# Nanobody mutations at the interface with a TIGR03067 domain protein

The target was a TIGR03067 domain-containing protein from an Acidobacteriota bacterium, possibly a single domain of it.

Target sequence: MKRVLLAAVMSVMCGVLSGSAQEDVTGSWAMEITNPLGLTNKVALVLEQDGETVTGMAGDTPLEGSVDGGDIVMAYDVPETQVGPMTLTFEGTVDGSSMEGAVTFGHFASGTWTAAKEE

Starting nanobody (VHH): QVQLQESGGGLVQAGGSLRLSCAASGNISSTFDLGWYRQAPGKEREFVAGINSGDSPYADSVKGRFTISRDNAKNTVYLQMNSLKPEDTAVYYCAAFSPIDFILYWGQGTQVTVSS

Predicted starting complex, target first:
């Protein structure tokens, strides 16, 4: 009984398939970033995925990241700020043509982000 | 460097009103986003309202009762708080967000106490 239920759950959620249910984030996305004061900016996001590796552009800035199952992490650097170079790090989840998560601005501030895949 | 100085806090009865002000000085411009957070005893600091040239979002708990406004000539942001409730009791912090440096600046805070 319990082994049959675990097998059914495992076959639905299945870890047997190492990497087989991987989300594919390749494409163009309309990203919205919400800062700590609730104000939102739009960013064009163009991604290419090769295995778990993600590369692309956020606006005119190159970014790199990874996807593992439905989890995504991306980052890019802003080379000149008042405190030196700063990294923006995007962590989130992928659900088909949508992504959402948290963004950190170095270690100084945080916000949220969403992205919708464009046709 | 950016400096933020809040004023206008105090003790008020439930149903009353207060107007908070925050004067910003130093290396600040009209392109900075400005706003307010608050922190009740034993709780995390929470968003209240923000403002820039295009939008002024509010936390759901204050929508319709609080109004944020801005005077760019004075680099000052205001929070008009109407219909105050005891649950609005908190230290209110002015905040500024730099669009260039991605740094969030904080004021020293001003106490608002709403009595029943």
């Amino acid at each position: 009984m319990k082994r049959v239920l675990l097998a059914a759950v495992m076959s639905v959620m299945c870890g047997v398939l190492s990497g087989s249910a991987q989300e594919d984030v390749t494409g163009s996305w309309a990203m919205e970033i919400t800062n700590p004061l609730g104000l939102t900016n739009k960013v064009a996001l163009v991604l290419e995925q090769d295995g778990e590796t993600v590369t692309g552009m956020a606006g005119d800035t190159p970014l790199e990241g990874s996807v593992d199952g439905g989890d995504i992490v991306m980052a890019y650097d802003v080379p000149e700020t008042q405190v030196g170079p700063m990294t923006l790090t995007f962590e989130g989840t992928v659900d088909g043509s949508s992504m959402e998560g948290a963004v950190t601005f170095g270690h100084f501030a945080s916000g949220t982000w969403t992205a919708a895949k464009e046709e | 460097q950016v400096q933020l100085q809040e004023s206008g806090g105090g003790l008020v009865q439930a149903g009353g009103s207060l107007r908070l002000s925050c004067a910003a000085s130093g290396n600040i411009s009209s392109t900075f986003d400005l706003g307010w957070y608050r922190q009740a005893p034993g709780k995390e600091r929470e968003f209240v309202a923000g403002i820039n040239s295009g939008d002024s979002p509010y936390a759901d708990s204050v929508k319709g009762r609080f109004t944020i406004s801005r005077d760019n000539a004075k680099n000052t942001v205001y929070l008009q708080m109407n219909s105050l409730k005891p649950e609005d009791t908190a230290v209110y912090y002015c905040a500024a967000f730099s669009p260039i440096d991605f740094i969030l600046y904080w004021g020293q805070g001003t106490q608002v106490t709403v009595s029943s």

The site combined largely hydrophobic strands with neighboring loops, one of which carried target Pro36 and Leu37. Both chains were numbered sequentially, without an antibody numbering scheme. All structures and outcomes were computed, with the interface assessed in predicted complexes, and none was measured. Each trial was made on the baseline, the best design up to that point, and only mutations that improved on it were carried forward.

## Around target Pro36 to Leu39

In the first trial, Ile51Met in CDR2 seemed inconsequential for predicted binding. Both side chains only grazed target Leu39, so the exchange probably had little to act on. A hydrogen bond from binder Tyr105 to target Gln82 disappeared without apparent cost.

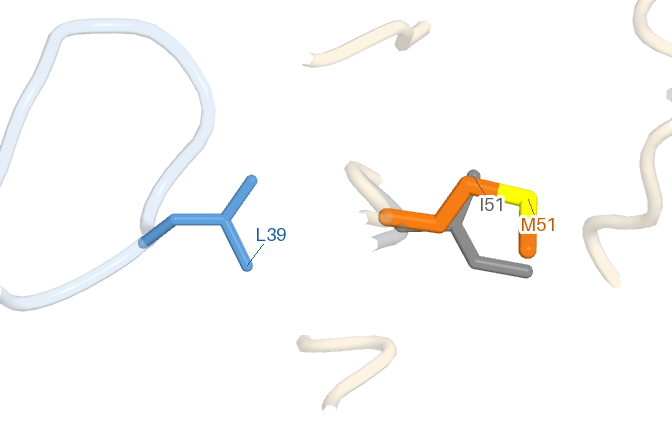
Ile51Met near target Leu39, with the old side chain gray, the new one orange and target residues blue. Each close-up shows one of several predicted models, with close polar atoms joined by dashes; some don't hold up in repeat predictions, and the text doesn't count them.

Leu104Val in CDR3 was predicted to disfavor complex formation. Leucine had rested against target Pro36 and Leu37, whereas valine kept Pro36 and exchanged Leu37 for Ala109. The shorter side chain probably covered this hydrophobic loop less well.

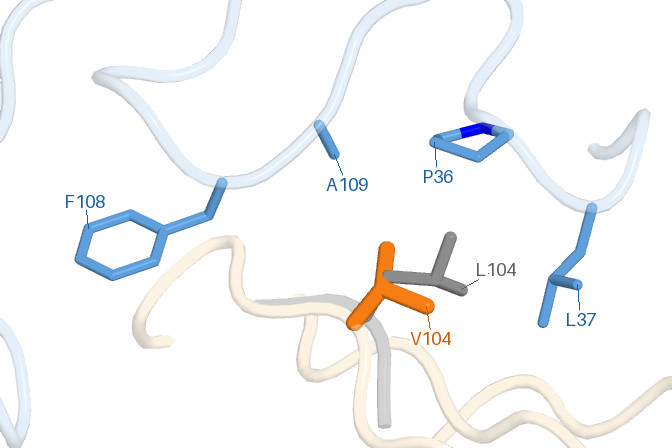
Leu104Val with target Pro36, Leu37, Phe108 and Ala109.

Computed affinity after Asp55Asn in CDR2 stood level with the baseline. Both residues made only marginal contact with target Leu39, suggesting that the charge mattered little. The bond from binder Tyr105 to target Gln82 was again lost.

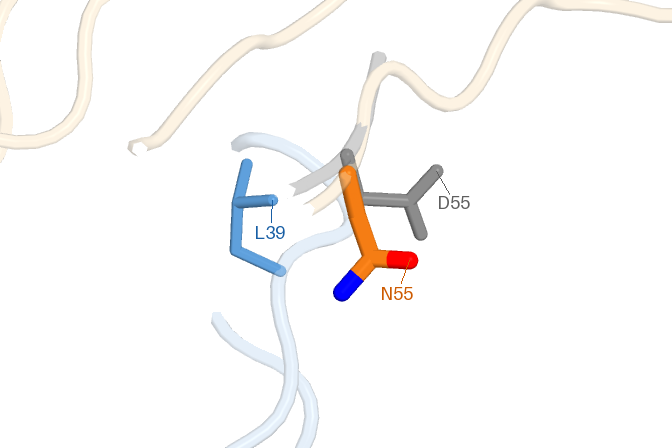
Asp55Asn near target Leu39.

The modelled interaction was essentially unaffected by Leu34Met in CDR1. Methionine, like leucine, scarcely reached target Leu37, as might be expected of a peripheral position. Binder Tyr105 once more released target Gln82.

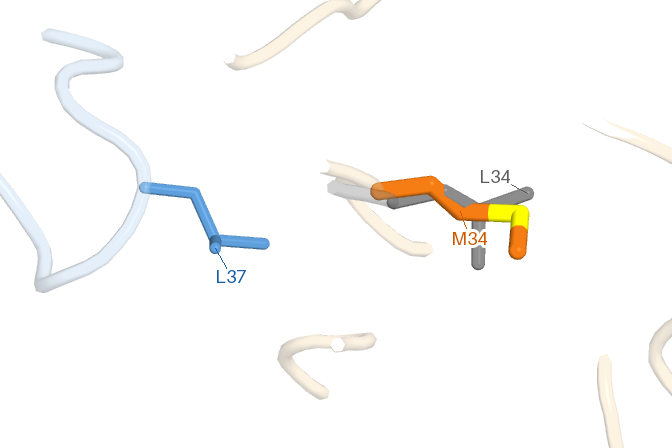
Leu34Met near target Leu37.

## CDR3 along the target strands

Ser56Thr in CDR2 and Asp101Ser in CDR3 together appeared favorable to predicted binding and entered the baseline. Binder position 56 had no stable target contact before or after. Asp101 had lain against target Thr81 and Gln82, hydrogen bonding to the Gln82 backbone, while serine only brushed target Thr61.

Binder Phe102 left target Val78 and Met86 and gained Ile33, and binder Phe97 lost target Leu37. Target Asn41 gained a hydrogen bond from binder Asp33 and a contact with binder Pro99. CDR3 seemed to have settled differently, although neither mutation could be credited alone.

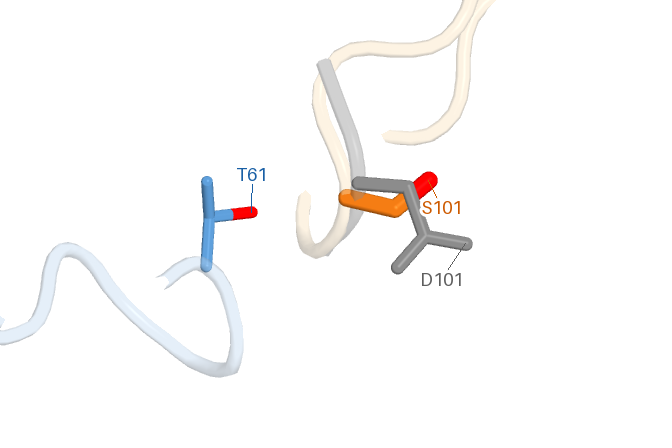
Asp101Ser near target Thr61, with the old binder laid onto the new pose.

Phe97Tyr in CDR3 was expected to favor complex formation and was carried forward. The ring stayed against target Asn35 and Phe105 but left Pro36, against which binder Tyr37 now rested. Tyrosine may have suited these partly polar surroundings, but no new hydrogen bond explained the gain.

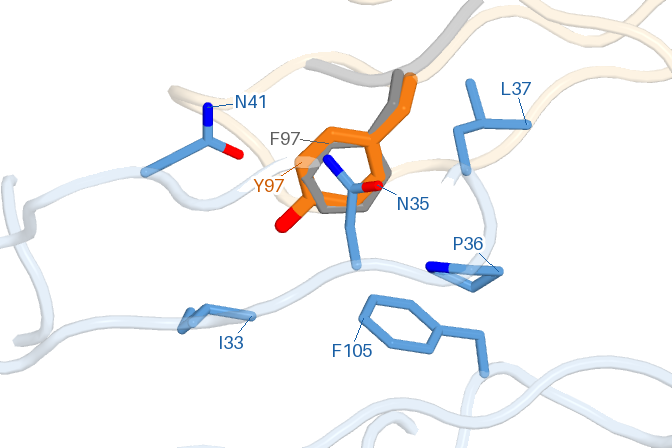
Phe97Tyr with target Ile33, Asn35, Pro36, Leu37, Asn41 and Phe105.

## CDR1 and CDR2 opposite target Leu37 and Leu39

Predicted affinity after Gly35Lys in CDR1 stood far below the baseline. Glycine had lightly touched target Leu37, and the variant could not be placed reliably on the target. A long, charged side chain probably found no room beside that loop.

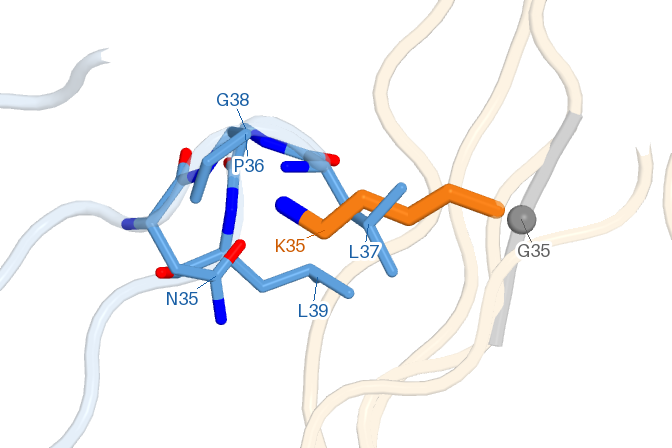
Gly35Lys laid onto the earlier design's pose, with target Asn35 to Leu39.

The computed interaction suffered with Asp55Ile in CDR2. Isoleucine made fuller contact with target Leu39 than aspartate had. Binder Arg45 and Trp106 also reached target Phe108, and binder Leu104 reached target Phe105, but the hydrogen bond from binder Asp33 to target Asn41 was lost. Since asparagine had been tolerated, the cost may have reflected that lost bond or a bulky, branched residue fitting the loop poorly.

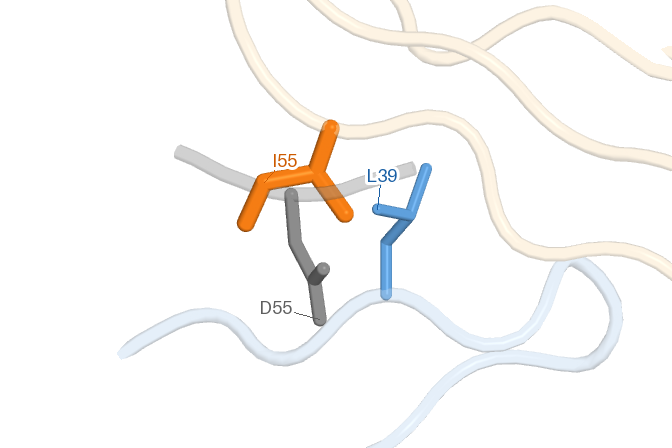
Asp55Ile beside target Leu39.

Gly50Ser in CDR2 with Ile103Val in CDR3 seemed strongly unfavorable to predicted binding. Where glycine had skimmed target Leu37 and Leu39, serine pressed against both and hydrogen bonded to the Leu37 backbone. Valine preserved the contact with target Val78, while binder Pro57 lost target Gly38. These contacts did not explain so large a decline, and neither mutation was tested separately.

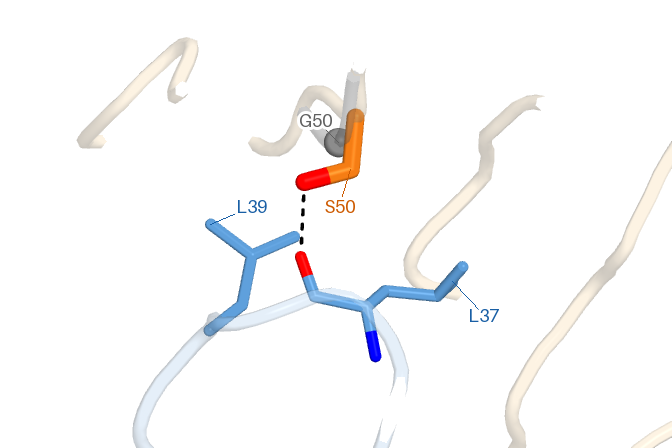
Gly50Ser with target Leu37 and Leu39.

Gly35Phe in CDR1 with Asn52Thr in CDR2 was predicted to disfavor complex formation severely. Glycine had sat near target Leu37 and asparagine against target Leu39, but the variant yielded no dependable binding geometry. Crowding at binder position 35 would fit the lysine result, though threonine may also have contributed.

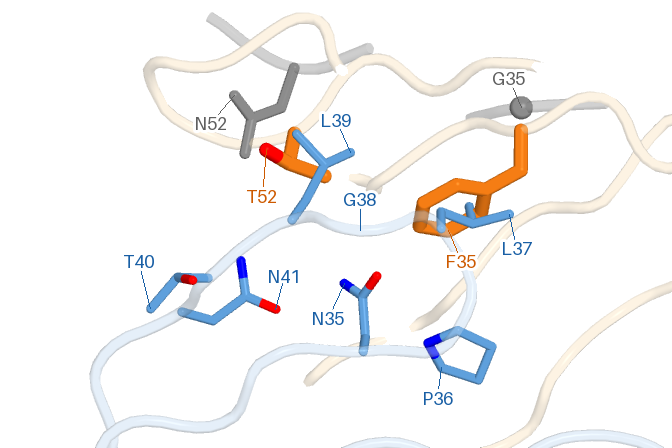
Gly35Phe and Asn52Thr laid onto the earlier design's pose, with target Asn35 to Asn41.

## CDR3 near target Val43 and Asp60

Modelled affinity after Phe102Leu in CDR3 stood above the baseline, and the mutation was retained. Leucine kept the contacts with target Ile33, Val43 and Ala58 and exchanged Thr61 and Leu88 for Phe90. The smaller side chain may have seated better in this hydrophobic pocket, allowing a new hydrogen bond between the backbones of binder Ile100 and target Asp60. In the framework, the Leu4 backbone replaced that of Trp106 in bonding to target Gln82, and Arg45 met target Phe108.

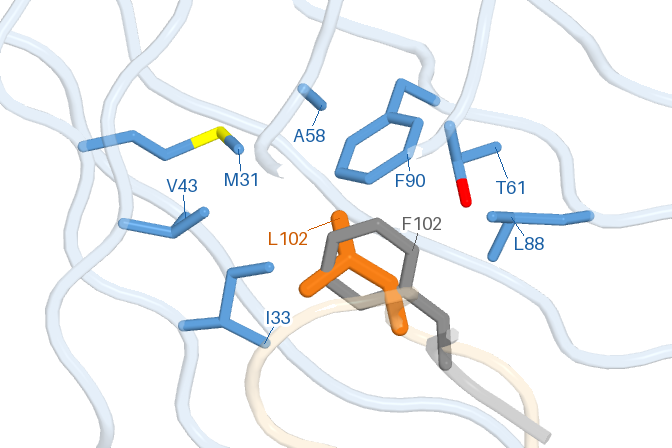
Phe102Leu among target Met31, Ile33, Val43, Ala58, Thr61, Leu88 and Phe90.

The predicted interaction was about unchanged by Leu34Phe in CDR1 with Ile100Arg in CDR3. Phenylalanine remained peripheral, grazing target Leu39 as well as Leu37. Arginine kept the backbone bond and contact with target Asp60 and added a salt bridge to it. Salt bridges often yield little when they compete with water, which may have applied here.

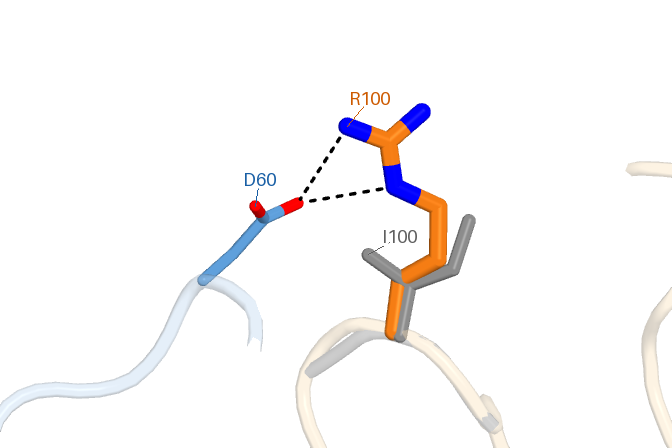
Ile100Arg beside target Asp60.

Leu102Gln appeared inconsequential for computed binding. Glutamine remained against target Ile33 and Val43, lost Phe90, and replaced the packing against Ala58 with a hydrogen bond to its backbone. Binder Tyr37 and Trp106 gained target Ala109 and Phe108, respectively. These additions may have offset the reduced hydrophobic contact.

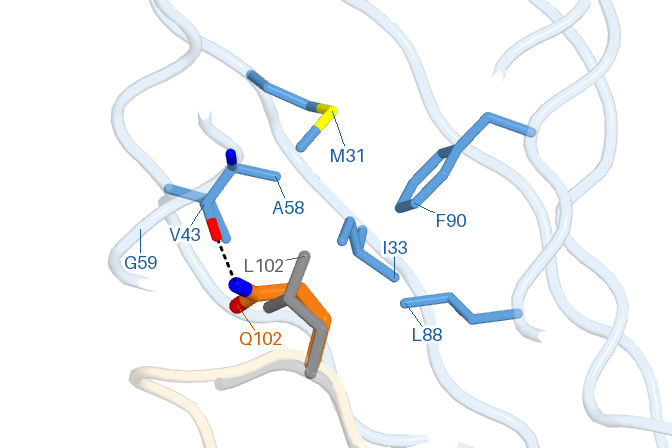
Leu102Gln among target Met31, Ile33, Val43, Ala58, Gly59, Leu88 and Phe90.

Gly35Ile with Leu102Ser was expected to disfavor complex formation sharply. The glycine near target Leu37 was enlarged and the leucine in the pocket shortened, and no credible arrangement of the complex emerged. Either could have been responsible, although every variant replacing binder Gly35 shared this result.

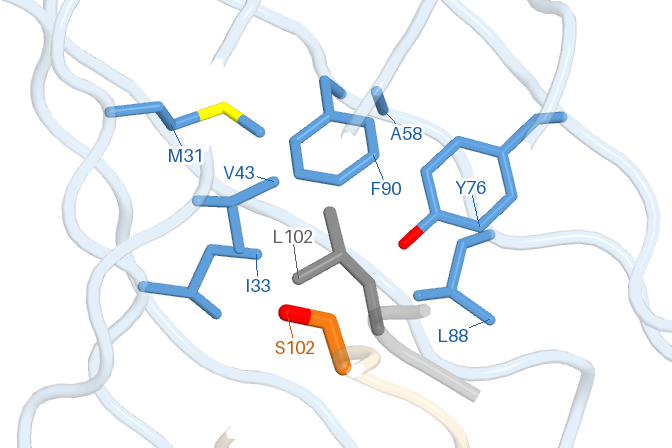
Leu102Ser among target Met31, Ile33, Val43, Ala58, Tyr76, Leu88 and Phe90.

Predicted affinity after Leu102Lys stood far below the baseline. Lysine hydrogen bonded to the target Ala58 backbone and kept Val43, but lost Ile33 and Phe90. Binder Leu4, Arg45 and Ile100 also lost their links to target Gln82, Phe108 and Asp60, respectively. Because neutral glutamine had been tolerated, the likely cause was a charge in a hydrophobic pocket.

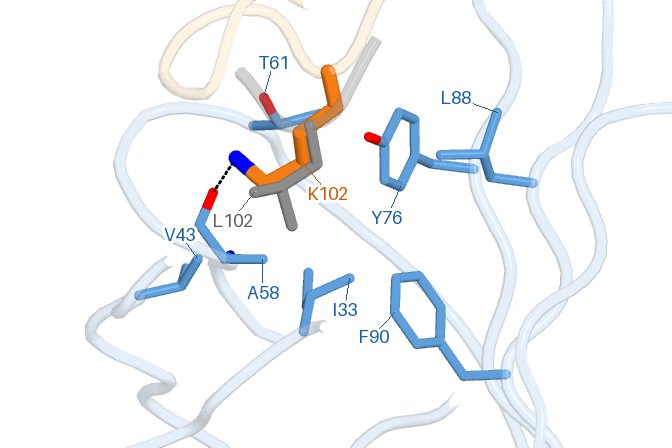
Leu102Lys among target Ile33, Val43, Ala58, Thr61, Tyr76, Leu88 and Phe90.

The modelled interaction was largely unaffected by Tyr97Phe with Ile100Arg. Phenylalanine retained target Asn35 and Phe105 and added Asn41, while arginine again supplemented the backbone bond to target Asp60 with a salt bridge. The two effects may have cancelled, or the tyrosine hydroxyl may have mattered little in this baseline.

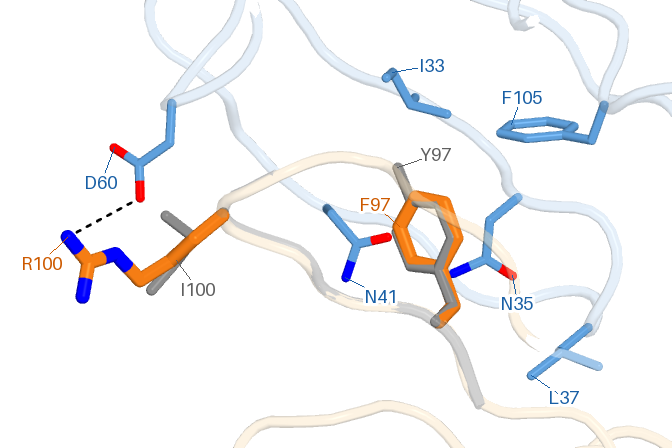
Tyr97Phe and Ile100Arg with target Ile33, Asn35, Leu37, Asn41, Asp60 and Phe105.

## The interface as a whole

The best design carried Ser56Thr, Phe97Tyr, Asp101Ser and Phe102Leu. It was predicted to bind far better than the starting nanobody, with a confidently modelled interface.

Final sequence: QVQLQESGGGLVQAGGSLRLSCAASGNISSTFDLGWYRQAPGKEREFVAGINSGDTPYADSVKGRFTISRDNAKNTVYLQMNSLKPEDTAVYYCAAYSPISLILYWGQGTQVTVSS

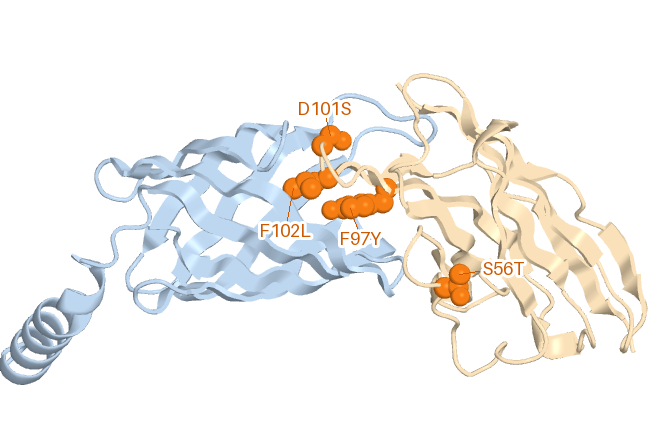
The final complex, with the target pale blue, the binder pale orange and side chains differing from the start as orange spheres.

In CDR3, the predictions favored an uncharged, medium-sized residue at binder position 102, such as leucine, in the pocket formed by target Ile33, Val43, Ala58 and Phe90. They also favored an aromatic residue at 97, with some preference for tyrosine, against target Asn35 and Phe105, and leucine over valine at 104 beside target Pro36. Serine at 101, introduced with Thr56, ultimately bonded through its backbone to target Thr61. Position 100 engaged target Asp60 through its backbone with either isoleucine or arginine.

Elsewhere, binder Asp33 hydrogen bonded to target Asn35 and Asn41, while binder Tyr37, Phe47, Asn52 and Pro57 covered target Pro36 to Leu39. The predictions favored keeping glycine at binder position 35 and aspartate or asparagine at 55, and tolerated hydrophobic exchanges at 34 and 51. They argued against bulk at 35, lysine at 102, isoleucine at 55, and Gly50Ser combined with Ile103Val.